Client: The target is a Nudix hydrolase domain-containing protein from Gammaproteobacteria.

Target sequence: MKKIVPIVLRRQKQQLDILVFKHPLAGIQLVKGTIERDEHHQNAAIRELFEESGLIAEPNPKFIGNFQIKFNQQNWYFYLCKVSADLAETWTHHCQDGGGLDFEFFWFPLYQQPTDNWHVMFQEALGFIKEQQDLF

Starting minibinder: DEEFEEEIEDLLEQLEETGENIDRAFDRLEREIERIVKEKDKSEEEKEKELKKAVKQFQFSIIDNIMDIQYVLRQIRKEIEKNKKKKKKKKR

Backbone model:
């Protein structure tokens, strides 16, 4: 099973922030979803970002790498998405996944150590994303 | 036909993967509990915080795998319906 991870970055002065959300049951996470059969990865990134966050990405998200998560042996494919709209500091998006949940989106400093007990899978993912910084 | 059978076999492989991931989640929870209980250099309060964190990690892993199972089952249903339509077209 292949997973898509659409990444949104925000540069404020000399700090990079990454878009994350608080899951009501599981804590701080990145947007992640299953790539459908025969779905082009760029389309999967745009679709998943919209479904979970409500954000509309620009066409042609940039591939920044794939990584096999040690925790569950899944292959995750990371795409950098650009969003042209001005983004709020925080917002809540109602997602149909899990019977309808409210995801609280906010910005996390990319180079800060996770301090909110991120799930191990997303700690691994954040580490991989930081290693790809030359592609930003 | 071979295309249908290959698609179903691939989906069944994905379903087996979710079962393996659930097993890993239980194994990880068990190892974390043993590590926390055996820790000598932490207070009971620190151990309780670590245990709560381990339980939350486990809970999300289970929720994530349930969602993956639901996805796979939906795809199996779609393949069955697609194959039914294909057989009706061949009878004409």
């Amino acid at each position: 099973m292949k997973k898509i991870v659409p990444i949104v970055l925000r540069r404020q002065k000399q700090q990079l922030d990454i878009l994350v959300f608080k899951h009501p049951l599981a804590g701080i996470q990145l947007v992640k979803g299953t790539i459908e059969r025969d779905e082009h990865h760029q389309n999967a990134a745009i679709r998943e970002l919209f479904e979970e966050s409500g954000l509309i990405a620009e066409p042609n998200p940039k591939f920044i790498g794939n990584f096999q998560i040690k925790f569950n042996q899944q292959n995750w494919y990371f795409y950098l998405c650009k969003v042209s709209a001005d983004l709020a500091e925080t917002w809540t998006h109602h997602c149909q996944d899990g019977g309808g949940l409210d995801f609280e989106f906010f910005w996390f400093p990319l180079y800060q150590q996770p301090t909110d007990n991120w799930h191990v899978m997303f700690q691994e993912a954040l580490g991989f994303i930081k290693e790809q910084q030359d592609l930003f | 036909d071979e295309e249908f059978e290959e698609e179903i076999e691939d989906l069944l492989e994905q379903l087996e993967e979710t079962g393996e991931n659930i097993d890993r989640a239980f194994d990880r929870l068990e190892r974390e509990i043993e590590r926390i209980v055996k820790e000598k250099d932490k207070s009971e309060e620190e151990k309780e915080k670590e245990l709560k964190k381990a339980v939350k990690q486990f809970q999300f892993s289970i929720i994530d795998n349930i969602m993956d199972i639901q996805y796979v089952l939906r795809q199996i249903r779609k393949e069955i319906e697609k194959n039914k339509k294909k057989k009706k077209k061949k009878k004409r």

Consultant: Every structure and effect described here comes from computational prediction, not from measurement.

Client: The first step is N21V/F60Y/V72H. The binder's Phe60 nestles among target Ala26, Gln29, His119, Met121 and Phe122, while its Asn21 and Val72 only graze the target.

Consultant: That is a predicted loss, so the starting design remains the incumbent. Tyr60 keeps target Ala26 and His119 but trades the other three for Leu25 and Gly27. Its added hydroxyl may fit the original niche poorly, though the other mutations could contribute.

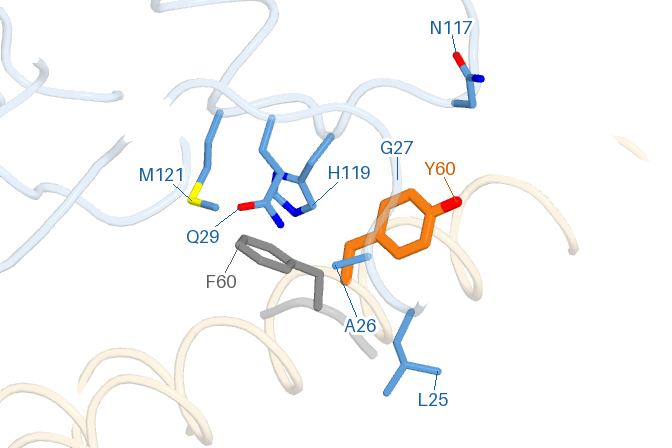
F60Y near target Leu25, Ala26 and His119, with the old side chain gray, the new one orange and target residues blue. In every panel, a dashed line is a polar contact in that particular model; the text goes by what most predictions agree on, which may be fewer bonds.

Client: What about E17F/T18M/F60I? Besides changing Phe60, it replaces binder Glu17, which hydrogen-bonds to the backbone of target Met1, and Thr18, which brushes that residue.

Consultant: It scores level with the incumbent and is not kept. Ile60 retains only target Ala26 and His119, while binder Phe17 and Met18 meet target Gln73 and Met1, respectively. Isoleucine may be an adequate hydrophobic substitute, or the added packing may offset a cost.

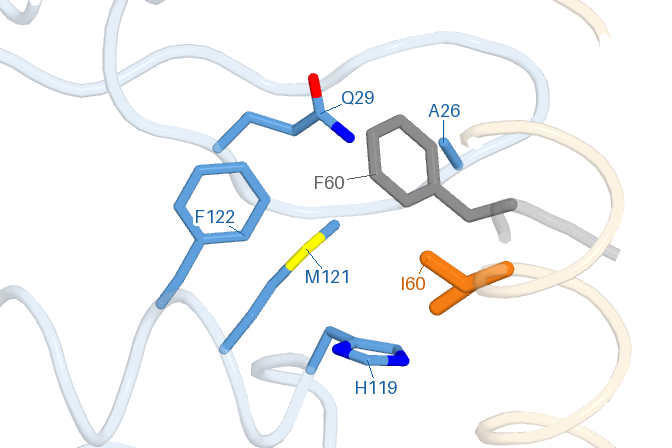
F60I with target Ala26, Gln29, His119, Met121 and Phe122.

Client: In F4T/R28V/M67E, binder Arg28 rests on target Phe71, Met67 skims target Asp97, and Phe4 has no lasting partner.

Consultant: The prediction hardly moves. None of the new side chains holds a steady contact, which suggests that packing against target Phe71 is dispensable here.

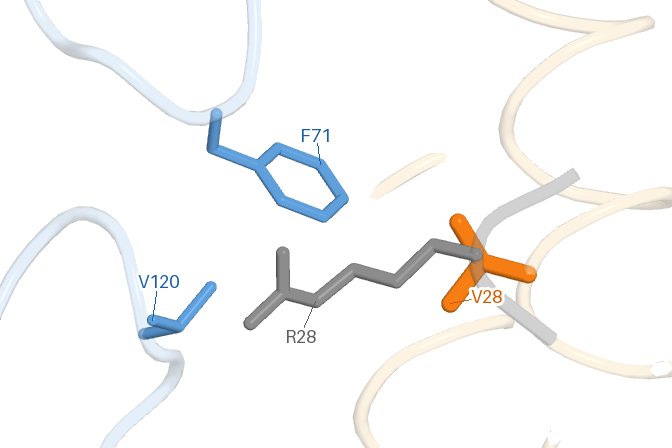
R28V beside target Phe71 and Val120.

Client: R28T/M67E/Q75R changes the same Arg28 and Met67, plus binder Gln75, which has no regular contact.

Consultant: Again there is no clear change, and the incumbent stays. Thr28 just reaches target Phe71, and Arg75 sits near the like-charged target Arg37. Two shorter replacements now suggest that the binder can do without Arg28.

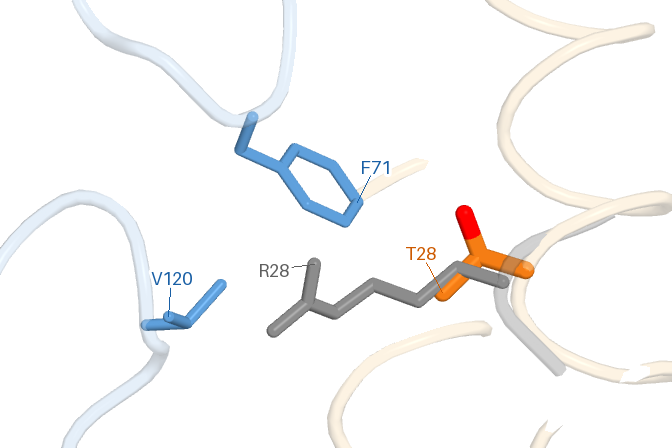
R28T beside target Phe71 and Val120.

Client: Next is R28A/Q57N/S61Y. Binder Gln57 hydrogen-bonds to the backbone of target Trp118 and Val120. Ser61 hydrogen-bonds to target His119 and, like Arg28, touches target Phe71.

Consultant: This one is predicted to bind more weakly, with a placement too uncertain to read contacts from. Asparagine may fall short of the backbone, or tyrosine may crowd a space suited to serine.

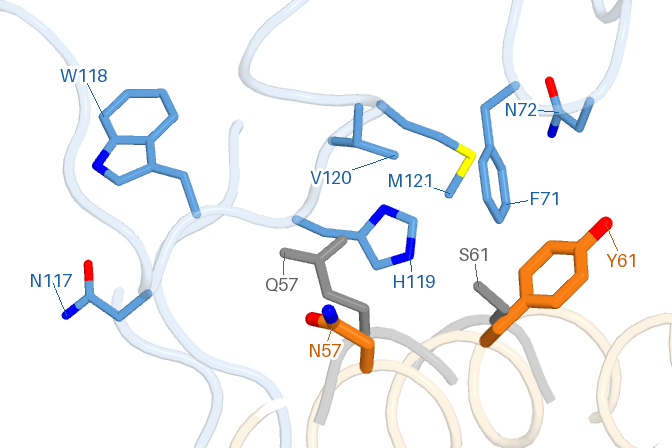
Q57N/S61Y with target Phe71, Trp118, His119 and Val120.

Client: And E7Q/S61I/V72F? Binder Glu7 forms a salt bridge with target Arg37, Ser61 has its bond to target His119, and Val72 grazes target Met1.

Consultant: It scores below the incumbent, also without a reliable binding position. Both steps that enlarge Ser61 lose, hinting that a small polar residue suits that spot, though neither isolates it.

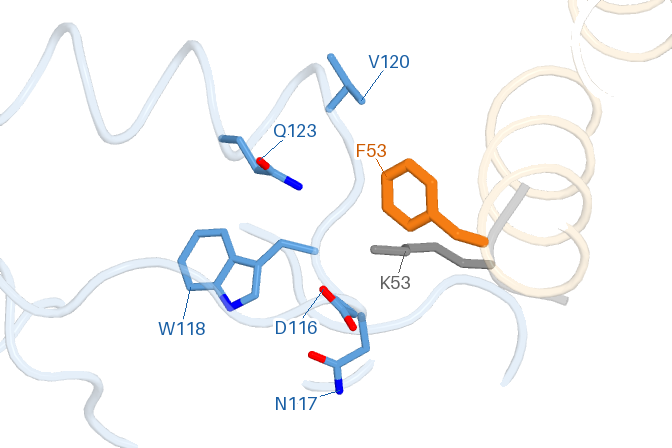
S61I with target Phe71, His119 and Met121.

Client: Q14P/K53F replaces binder Gln14, in slight contact with target Met1, and Lys53, which has no steady partner.

Consultant: The result is a tie. Pro14 lies against target Met1 and Phe53 against target Asp116, yet the extra contacts bring no predicted benefit. Proline tends to strain a helix, and a phenyl ring offers a carboxylate little.

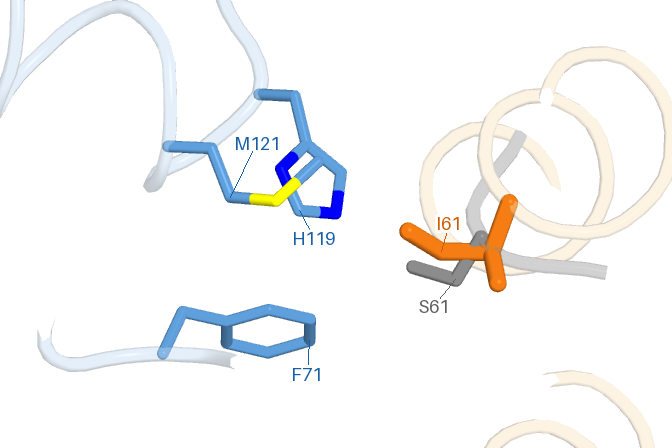
K53F near target Asp116, Asn117 and Trp118.

Client: How does E17I/K53R fare? It changes the same lysine and binder Glu17, the partner of the target's Met1 backbone.

Consultant: Predicted binding is about the same, so we still have the starting design. Arg53 reaches target Asp116, while Ile17 makes no lasting contact. The Glu17 hydrogen bond seems replaceable.

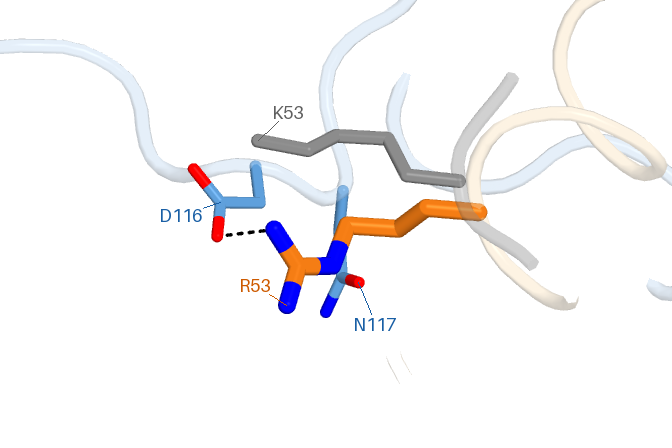
K53R beside target Asp116 and Asn117.

Client: Then comes Q14E/F60K, at binder Gln14 on the edge of target Met1, and Phe60 in its niche by target Ala26 and His119.

Consultant: A predicted loss follows, and the binder has no dependable placement. Putting lysine's charge into a largely nonpolar site is the likely cost, though Q14E is not separated from it.

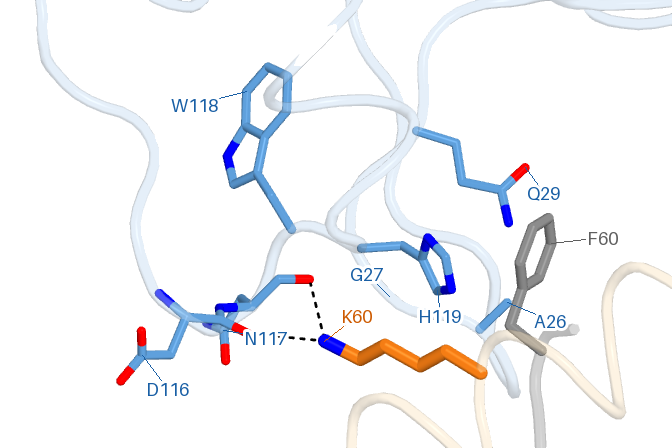
F60K with target Ala26, Gly27, Gln29 and His119.

Client: F60K/S61E/I63F changes binder Phe60 and Ser61, both against target His119, and Ile63, which leans on target Leu25.

Consultant: It scores far below the incumbent, and its contacts cannot be trusted. Two new charges and a bulkier ring probably disrupt the close packing along this part of the second helix.

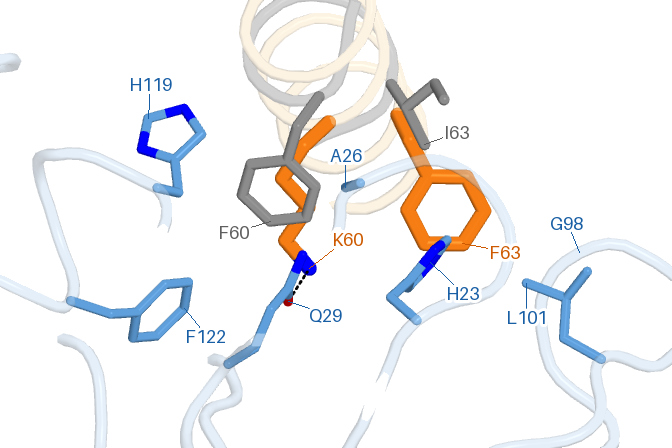
F60K/I63F with target His23, Ala26, His119 and Phe122.

Client: What happens with D64L/K82R? Binder Asp64 makes a salt bridge with target Lys32, and Lys82 has no steady contact.

Consultant: This is a large predicted gain and becomes the incumbent. Leu64 settles against target His119 and Phe122, while Arg82 remains unengaged. Binder Lys56 and Gln57 add hydrogen bonds to target Asn117 and the Asp116 backbone, respectively, and Phe60 leaves target Gln29 and Met121. Leucine is the likelier cause: stripping water from aspartate beside a nonpolar patch may cost more than its salt bridge repays.

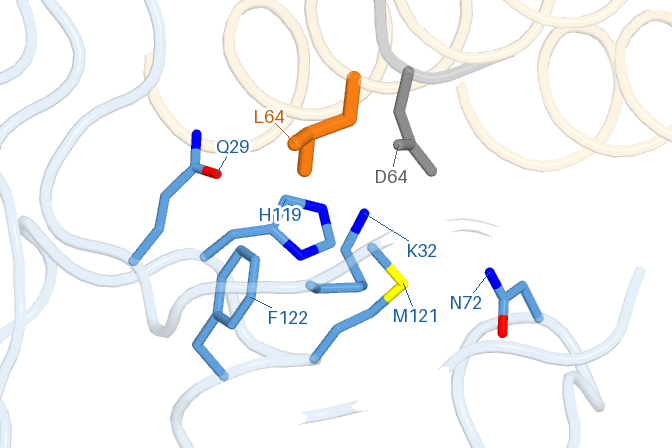
D64L with target Lys32, His119, Met121 and Phe122.

Client: On that design, consider E7I/F60S/R74K. Binder Glu7 and Arg74 pair with target Arg37 and Asp97. Phe60 now touches target Leu25, Ala26, Gly27, Asn117 and His119.

Consultant: It is predicted to bind much more weakly. Ser60 reaches only target Ala26 and His119, and both salt bridges go, although Ile7 still touches target Arg37. Isoleucine at binder position 60 had the same partners in a neutral step, so lost hydrophobic bulk may matter, as may the lost charge pairs.

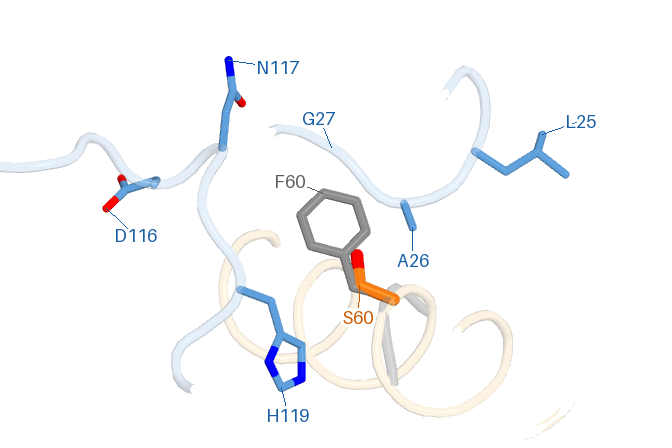
F60S with target Leu25, Ala26, Gly27, Asn117 and His119.

Client: In R24W/I63M, binder Arg24 starts against target Asn72, and Ile63 against target Leu25 and Ala26.

Consultant: The predicted loss is large. Trp24 lies on target Phe71 and Met63 keeps isoleucine's partners, so the contacts do little to explain it. Tryptophan's bulk or methionine's flexibility could be responsible.

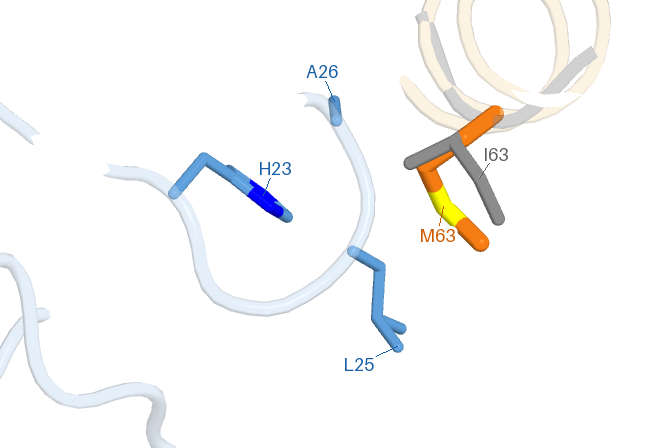
I63M with target His23, Leu25 and Ala26.

Client: And R28Q/K53Q? In the incumbent, Arg28 touches target Phe71 and Lys53 touches target Asp116.

Consultant: It scores about even and is set aside. Both glutamines keep those partners. Gln53 gains a hydrogen bond to the target's Asp116 backbone as binder Gln57 loses its own, perhaps an even exchange.

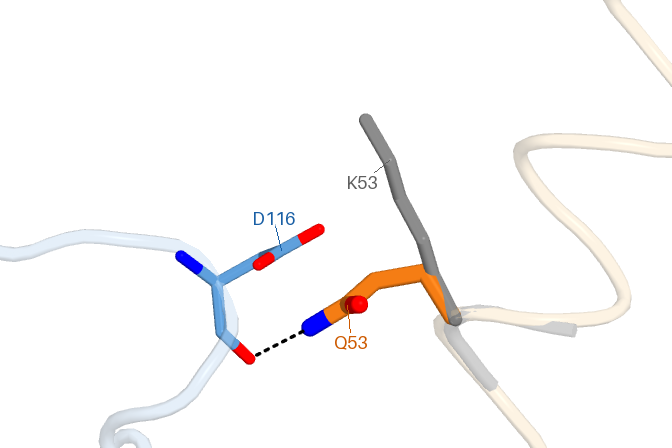
K53Q beside target Asp116.

Client: D68E/V72T alters binder Asp68, which touches target Met1 and forms a salt bridge with Lys3, and binder Val72, which skims that methionine.

Consultant: That scores below the incumbent. Glu68 bridges to both target Lys3 and Lys32, but it no longer packs against Met1, and binder Glu17 loses its hydrogen bond there. Thr72 has no steady partner. The longer acid may unsettle this region despite its extra salt bridge.

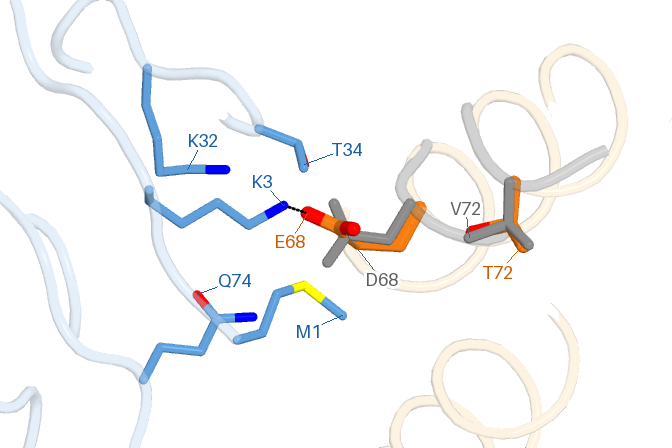
D68E/V72T with target Met1, Lys3 and Lys32.

Client: What of R24T/Y71D/Q75R? Binder Arg24 rests on target Asn72, Tyr71 rests on target Thr34, and Gln75 brushes target Glu36.

Consultant: This design is predicted to bind more tightly and takes over as the incumbent. Asp71 adds a hydrogen bond to target Thr34, and Arg75 packs there too. Thr24 only grazes target Phe71, while binder Asn21 takes up target Asn72. A better polar match to the threonine is plausible, but the credit belongs to the three mutations together.

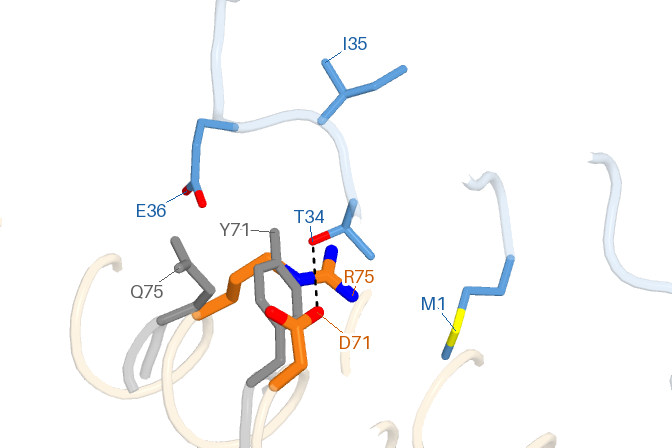
Y71D/Q75R with target Thr34, Ile35 and Glu36.

Client: E3K/Q14E/N21D changes binder Glu3, salt-bridged to target Arg37, Gln14, lightly touching target Met1, and Asn21, against target Asn72.

Consultant: The prediction is essentially unchanged, so the incumbent stands. Lys3 pairs with target Asp38 but sits close to the positive Arg37, effects that may cancel. Glu14 packs against target Met1, while Asp21 keeps only a faint contact with target Asn72 and Gln74.

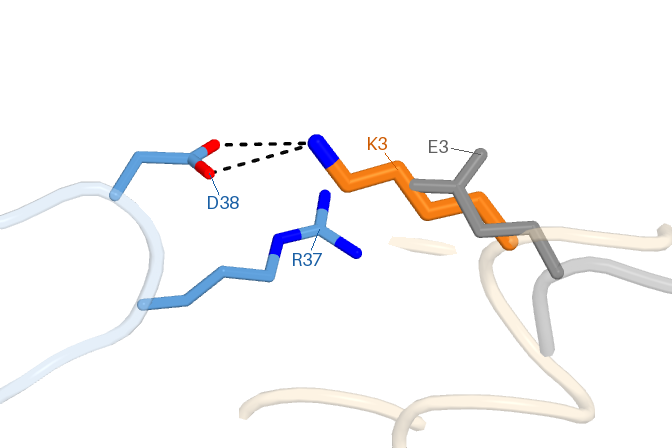
E3K with target Arg37 and Asp38.

Client: Which design comes out best overall?

Consultant: The one combining D64L/K82R with R24T/Y71D/Q75R. It scores far above the start, and its interface is confidently predicted.

Final sequence: DEEFEEEIEDLLEQLEETGENIDTAFDRLEREIERIVKEKDKSEEEKEKELKKAVKQFQFSIILNIMDIQDVLRRIRKEIERNKKKKKKKKR

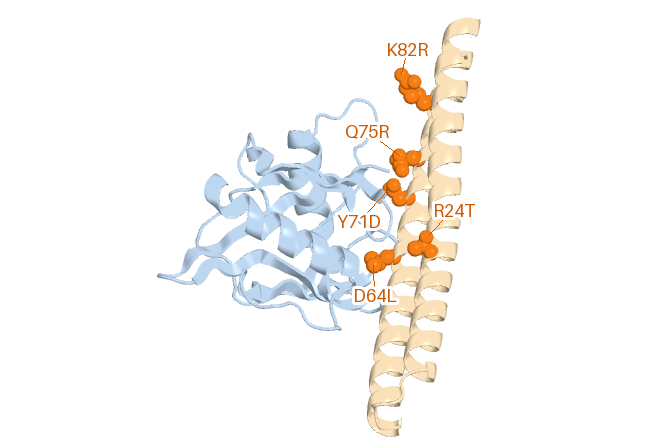
The final complex, with the target pale blue, the binder pale orange and side chains that differ from the start as orange spheres.

Client: So what does this target want from a binder?

Consultant: The predictions favor a hydrophobic center on the binder's second helix, where Phe60, Ile63 and Leu64 cover target Leu25, Ala26, His119, Met121 and Phe122. The largest gain comes in the step that puts leucine at 64. Isoleucine at 60 is tolerated in one combination, while steps placing tyrosine, lysine or serine there all lose.

Around that center, they favor polar side chains of suitable reach: binder Gln57 for the backbone of target Asp116, Trp118 and Val120, a small Ser61 for target His119, Asp68 for target Lys3, and Asp71 with Arg75 at target Thr34. Binder positions 17, 28 and 53 look permissive.

Because the mutations come in groups, the warnings are inferences. On the binder, the predictions argue against charge or polarity at 60, an acid at 64, larger residues at 61, and tryptophan at 24 together with methionine at 63. They also discourage giving up close packing just to add a salt bridge.